The target was a response regulatory domain-containing protein from an Acidobacteriota bacterium: MTESRPKVLSIDDNLSLNSMRQMVLSVSGFDCDLASTAEQALAMVLTCYYDVILLDYYLPGTTGTQVANTIKTLRPEVPIIVVTGEELFERCDAVHSYLIKGEGPEVLLQRLRAVVTSKRTNARAMEAAAS

The starting binder was an 86-residue helical minibinder: NLEIIDRVIEQLRELLEKVRAQGGALKELERMVARTLEIAKRYRREEEEAQRRGMSRREEERQEVLLKWIVGFLAFLQRLFERAMQ

The site comprised a largely hydrophobic helical face of the target, from Ser16 to Val27, and the loop and helix from Lys101 to Leu108. The binder covered it with its second helix (including Met32, Arg35 and Ile39) and its third (including Trp69, Phe73 and Phe76). Binding was never measured, and all structures and effects described here were computed. Each design added binder mutations to the best sequence so far, termed the working design.

Design 1 carried Arg35→Leu + Arg42→Lys. Arg35 had hydrogen-bonded to target Ser19 and packed against target Met23, while Arg42 grazed target Ser16. The resulting binder was predicted to grip about as firmly as the starting one, which was retained. Leu35 kept the packing without the hydrogen bond, and Lys42 remained peripheral, suggesting that the bond had contributed little.

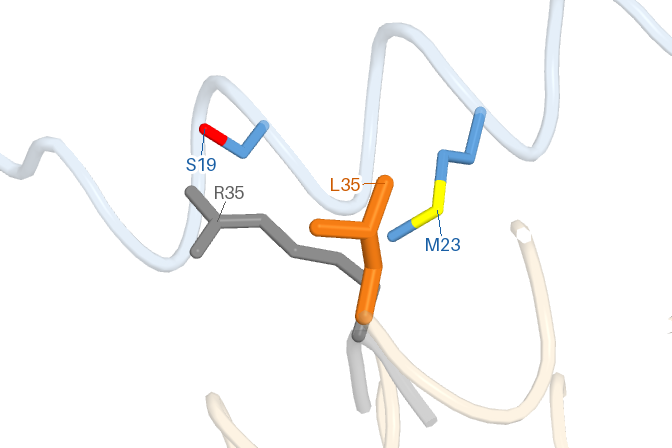
Arg35→Leu beside target Ser19 and Met23, with the old side chain gray, the new one orange and target residues blue. The close-ups each come from a single predicted structure, whose polar contacts are dashed; the description keeps to bonds found in a majority of the models.

Design 2 carried Leu66→Glu + Lys68→Arg. Leu66 had rested on target Ser16 and Leu17, and Lys68 brushed target Gly102. Predicted engagement intensified, and this became the working design. Glu66 hydrogen-bonded to Ser16, while Arg68 stayed marginal. Binder Phe76 also reached target Val24, and binder Glu61 no longer lay near the like-charged target Glu86. A carboxylate may suit this polar edge, although neither mutation was tested alone.

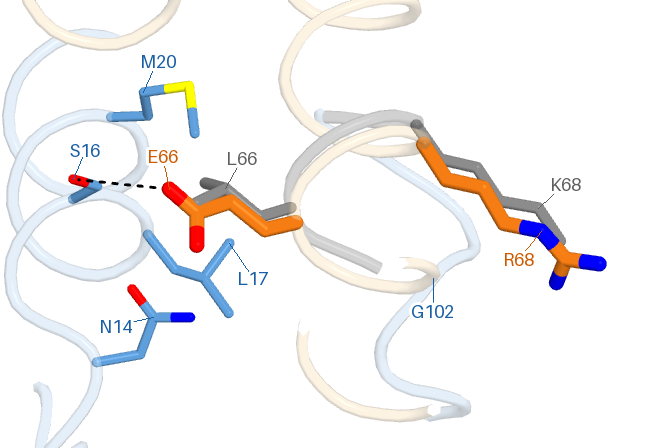
Leu66→Glu + Lys68→Arg with target Asn14, Ser16, Leu17, Met20 and Gly102.

Design 3 introduced Val65→Ile + Ile70→Leu, whose original residues packed against target Lys101 and Met20, respectively. The modelled interface bound no differently, and the pair was not kept. Ile65 additionally reached target Gly85 and binder Tyr43 met target Ser16, but Leu70 largely withdrew from Met20. Small gains and losses may have cancelled.

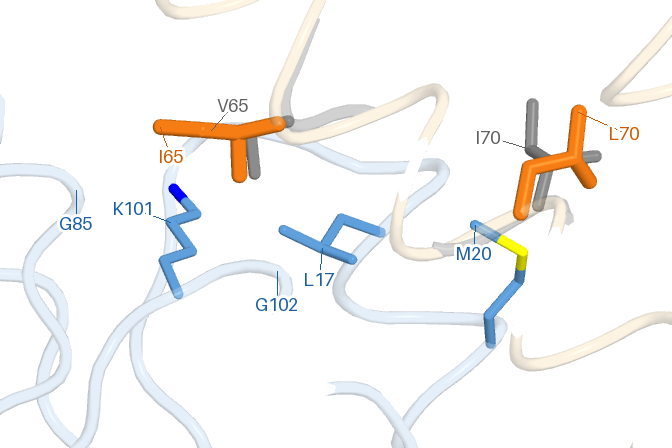
Val65→Ile + Ile70→Leu near target Met20, Gly85 and Lys101.

Design 4 combined Arg58→Met + Ile70→Leu. Arg58 had only skimmed target Tyr58, whereas Ile70 sat on target Met20. Predicted binding was roughly equal to that of the working design, which stood. Met58 had no stable target contact and Leu70 again loosened, while binder Arg42 gained a hydrogen bond to target Ser16. Position 58 appeared too peripheral to matter much.

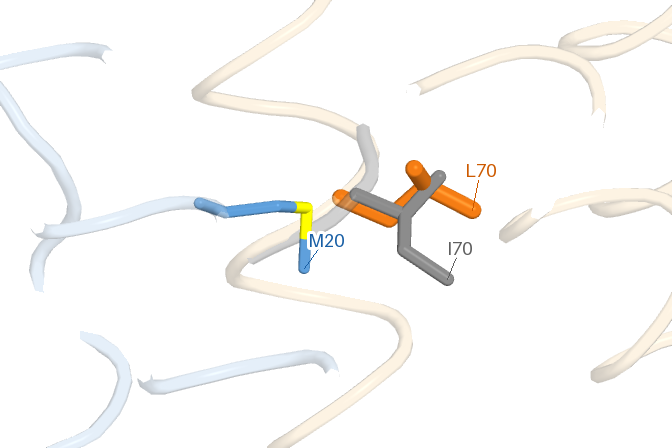
Ile70→Leu beside target Met20.

Design 5 made the single mutation Glu28→Gln, at a second-helix residue in faint contact with target Ser26 and Val27. The computed interaction kept its strength, and the mutation was set aside. Gln28 packed against Val27, but neither this contact nor the removal of a charge seemed important at the rim of the site.

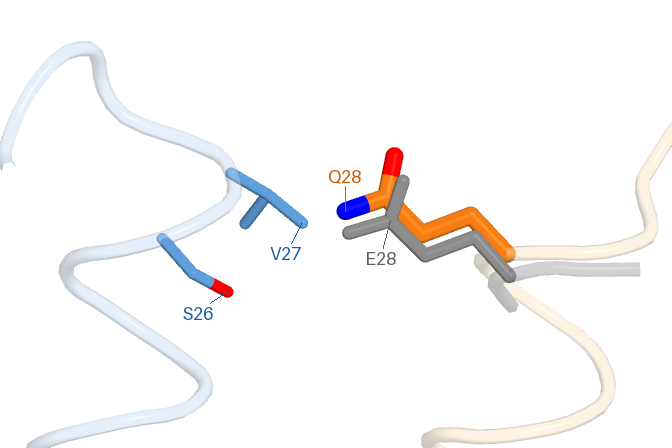
Glu28→Gln with target Ser26 and Val27.

Design 6 paired Glu28→Leu + Arg79→Lys. Glu28 bordered target Val27, and Arg79 formed a salt bridge with target Glu106. This binder was expected to hold the target about as firmly as the working design and did not replace it. Leu28 packed on Val27, while Lys79 scarcely reached Glu106. Either the bridge was worth little or the new packing offset its loss.

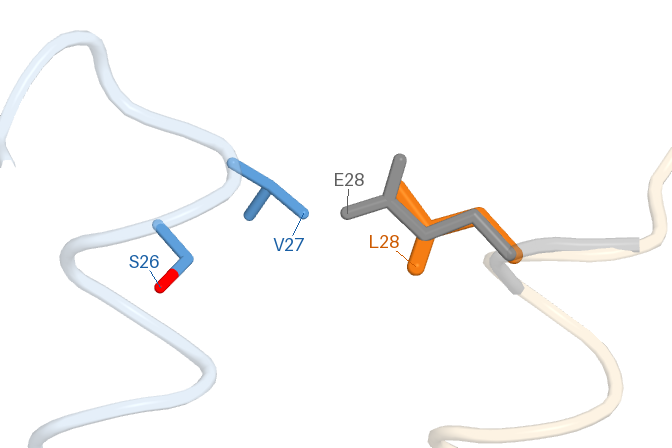
Glu28→Leu with target Ser26 and Val27.

Design 7 tested Ile70→Leu alone, altering a residue that lay against target Met20. Modelled engagement persisted essentially unchanged, so Ile70 stayed. Leu70 made only a glancing contact, but binder Tyr43 now packed on target Ser16 and Met20, possibly compensating for the differently branched side chain.

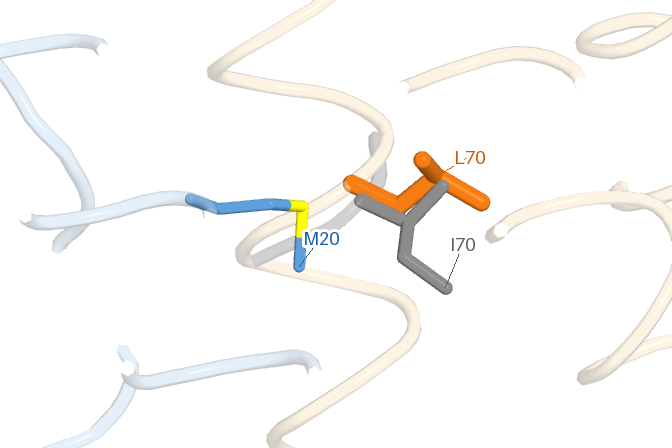
Ile70→Leu next to target Met20.

Design 8 introduced Val65→Tyr at the contact with target Lys101. The interface was predicted to bind neither better nor worse, and the mutation was dropped. Tyr65 packed on the same lysine, and binder Arg42 and Tyr43 gained contacts around target Ser16. Position 65 apparently had room for a ring but drew no benefit from it.

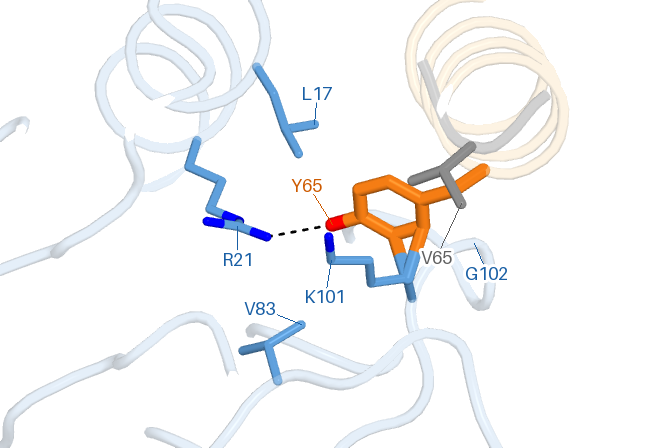
Val65→Tyr among target Leu17, Arg21, Val83, Lys101 and Gly102.

Design 9 reversed a charge with Arg62→Glu. Arg62 had formed a salt bridge with target Asp13 and leaned on target Asn14. Computed binding was comparable to that of the working design, which was retained. Glu62 made no lasting contact with the target, so the bridge appeared dispensable, as exposed ion pairs competing with water often are.

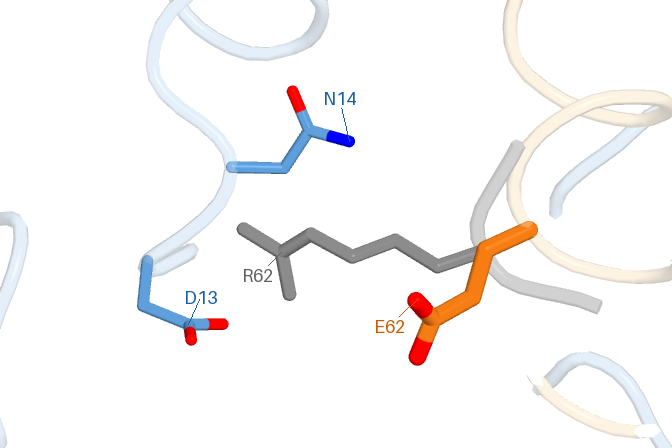
Arg62→Glu near target Asp13 and Asn14.

Design 10 carried Phe73→Tyr, at a residue nestled among target Met20, Met23 and Val24. The predicted interaction lost much of its strength, and the mutation was rejected. Tyr73 touched the same three residues, but binder Trp69 lost its packing on target Met20 and Arg21. The added hydroxyl probably fitted poorly in this nonpolar patch and disturbed the neighbouring tryptophan.

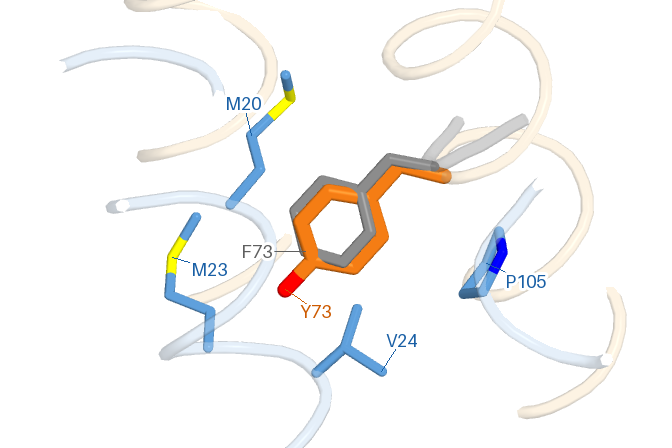
Phe73→Tyr with target Met20, Met23, Val24 and Pro105.

Design 11 combined Met32→Lys + Ile70→Met. Met32 had covered target Met23 and Val27, and Ile70 contacted target Met20. The binder was predicted to grip far less firmly and was discarded. Lys32 kept Val27 but lost Met23, whereas Met70 preserved its contact. A charge on the hydrophobic face was the likelier cause, though the two mutations were not separated.

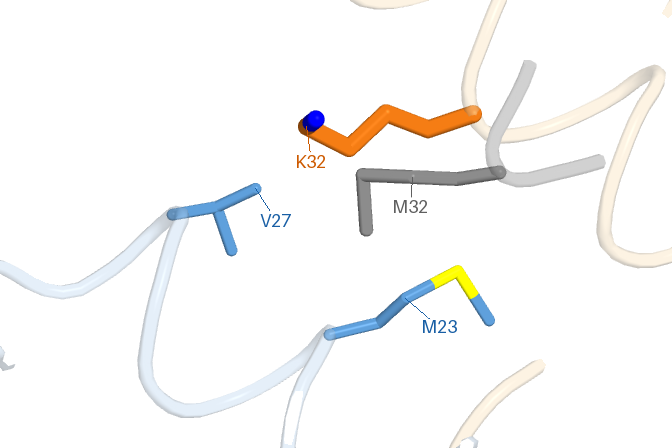
Met32→Lys beside target Met23 and Val27.

Design 12 carried Arg62→Thr + Phe73→Trp. Arg62 had engaged target Asp13 and Asn14, and Phe73 target Met20, Met23 and Val24. Modelled engagement waned sharply, and neither mutation was kept. Thr62 left the interface, and Trp73 retained only Val24. Binder Trp69 lost Met20, and binder Phe76 lost target Val27. Because design 9 had tolerated the loss of Arg62, the bulky indole was the more plausible cause.

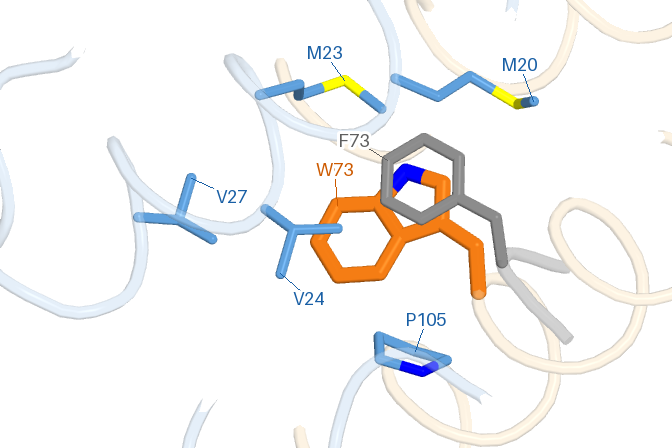
Phe73→Trp with target Met20, Met23, Val24, Val27 and Pro105.

Design 13 paired Ile39→Asp + Phe73→Trp. Ile39 had packed on target Ser16 and Met20, and Phe73 on target Met20, Met23 and Val24. The computed interface bound far worse, leaving the working design in place. The binder shifted on the target: Trp73 lay against target Val24, Pro105 and Leu108, Asp39 only grazed Ser16, and binder Trp69 lost Met20. Excess bulk and a new charge near Met20 may both have contributed.

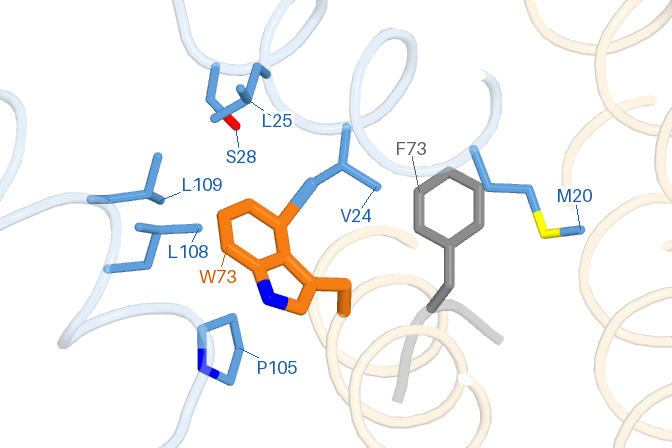
Phe73→Trp near target Met20, Val24, Pro105 and Leu108.

Design 14 made the single mutation Arg35→Glu. In the working design, Arg35 packed on target Met23 without its earlier hydrogen bond. Predicted binding improved, and this became the working design. Glu35 kept the packing and hydrogen-bonded to target Ser19, while binder Arg42 bonded to target Ser16 and binder Trp69 reached target Gly102. Arginine and leucine had seemed interchangeable here despite their difference in hydrogen bonding, so the carboxylate's geometry or charge may have mattered more than simply having a bond.

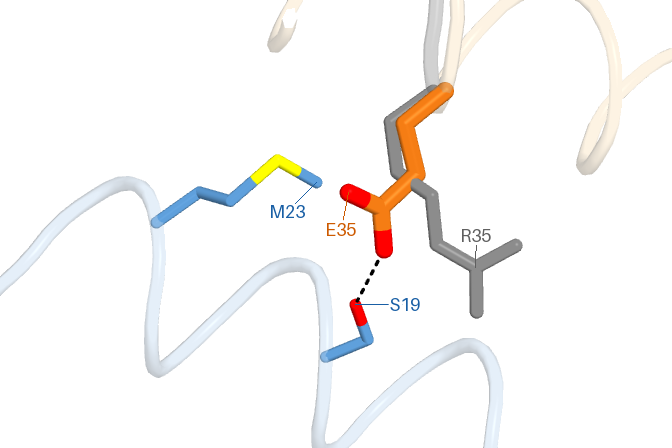
Arg35→Glu with target Ser19 and Met23.

Design 15 combined Lys18→Ala + Glu28→Gln. Lys18, in the first helix, had no regular contact with the target, and Glu28 brushed target Ser26 and Val27. The modelled interaction held its strength, and the pair was not adopted. Ala18 remained outside the interface and Gln28 again rested on Val27, consistent with both positions being peripheral.

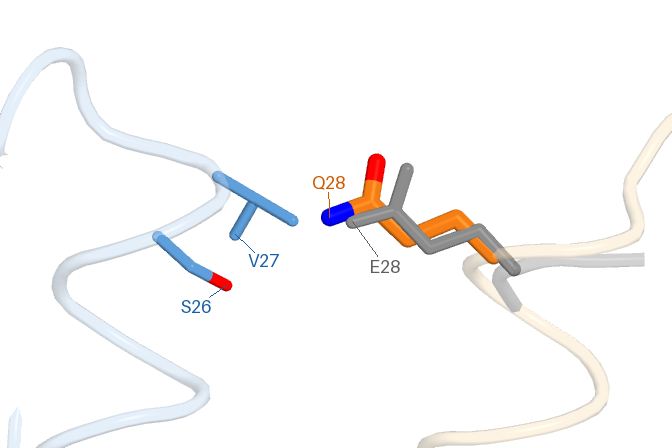
Glu28→Gln beside target Ser26 and Val27.

Design 16 applied Val65→Ile + Ile70→Leu to the updated working design, at the contacts with target Lys101 and Met20. The predicted grip was about as firm as before, and the pair was set aside. Ile65 stayed on Lys101, Leu70 eased away from Met20, and binder Glu66 hydrogen-bonded to target Asn14. As in design 3, the small rearrangements seemed to balance.

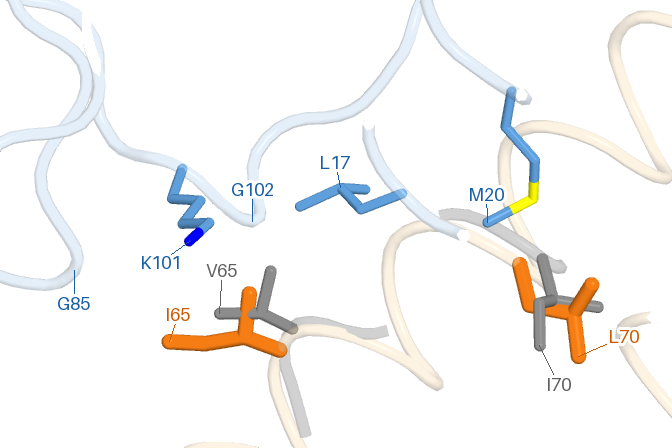
Val65→Ile + Ile70→Leu with target Leu17, Met20 and Lys101.

Design 17 carried Arg42→His + Leu80→Glu. Arg42 had hydrogen-bonded to target Ser16, and Leu80 lay at the margin of target Val27. Computed engagement fell steeply, and the design was rejected. His42 lost the bond and Glu80 had no steady contact, while binder Phe76 lost target Val24 and binder Trp69 lost target Gly102. The shorter histidine, a charge beside the hydrophobic face, or both could have been responsible.

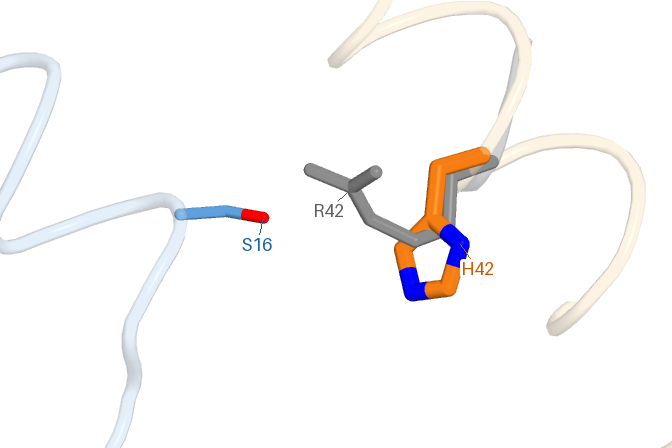
Arg42→His beside target Ser16.

Design 18 paired Val65→Ser + Glu66→Ile. Val65 had packed on target Lys101, and Glu66 now only lightly touched target Asn14, Ser16 and Met20. The interface was predicted to bind worse, so the working design stood. Ser65 made only slight contact with Lys101 and target Gly102, and Ile66 with Asn14. Reduced nonpolar packing at 65 and the loss of a polar group at 66 were both plausible causes.

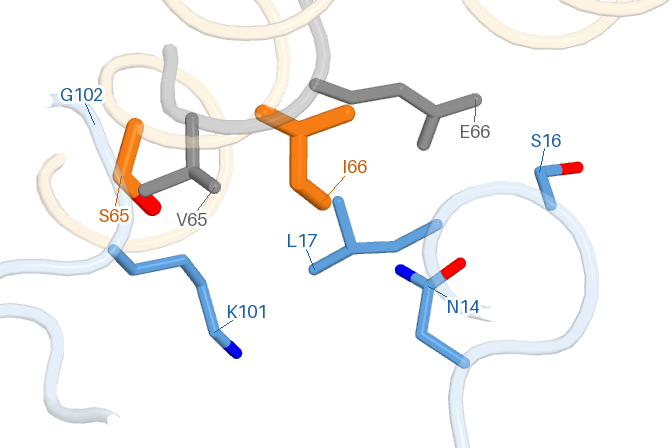
Val65→Ser + Glu66→Ile with target Asn14, Ser16, Leu17, Lys101 and Gly102.

Design 19 combined Val65→Ile + Phe73→Met. Val65 had contacted target Lys101, and Phe73 target Met20, Met23 and Val24. The predicted interaction gained strength, and this became the working design. Ile65 added target Leu17, Met73 kept all three contacts, and binder Trp69 gained packing and a hydrogen bond with target Glu103. A flexible, nonpolar methionine may have let Trp69 settle where larger rings had disturbed it. Ile65 had brought no gain alongside Leu70, which pointed toward Met73, but neither mutation was isolated.

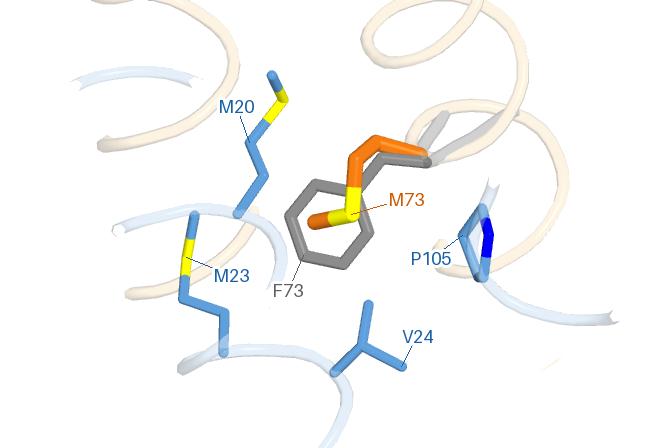
Phe73→Met with target Met20, Met23, Val24 and Pro105.

Design 19 was the best overall, carrying Arg35→Glu + Val65→Ile + Leu66→Glu + Lys68→Arg + Phe73→Met. It was predicted to bind far better than the starting binder, and its interface was modelled with confidence.

Its sequence was: NLEIIDRVIEQLRELLEKVRAQGGALKELERMVAETLEIAKRYRREEEEAQRRGMSRREEERQEIELRWIVGMLAFLQRLFERAMQ

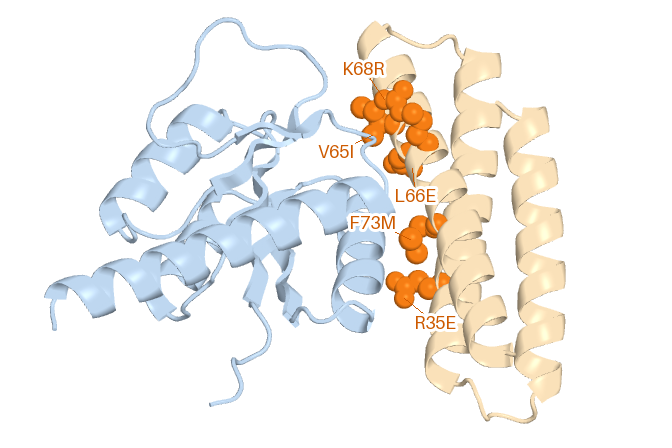
The final complex, with the target pale blue, the binder pale orange and the side chains that differ from the start shown as orange spheres.

The predictions favored a closely fitted hydrophobic core centred on binder Trp69, which was never mutated and spanned the target from Leu17, Met20, Arg21 and Val24 across to Gly102–Pro105 and Leu108. Beside it, position 73 favored a nonpolar side chain no larger than phenylalanine, with methionine in the best design. Met32, Ile39, Ile70 and Phe76 completed the cover over target Met20, Met23, Val24, Val27 and Pro105, and Ile65 packed on target Leu17 and Lys101. Along the polar edge, the favored design placed hydrogen-bonding side chains: Glu35 toward target Ser19, Arg42 toward target Ser16 and Glu66 toward target Asn14.

The predictions argued against tyrosine or tryptophan at 73 and, less certainly because the mutations came in pairs, against charges at 32, 39 or 80, histidine at 42, and serine at 65 with isoleucine at 66. Changes at 18, 28, 58, 62 and 79 appeared to offer little, even where they removed a salt bridge.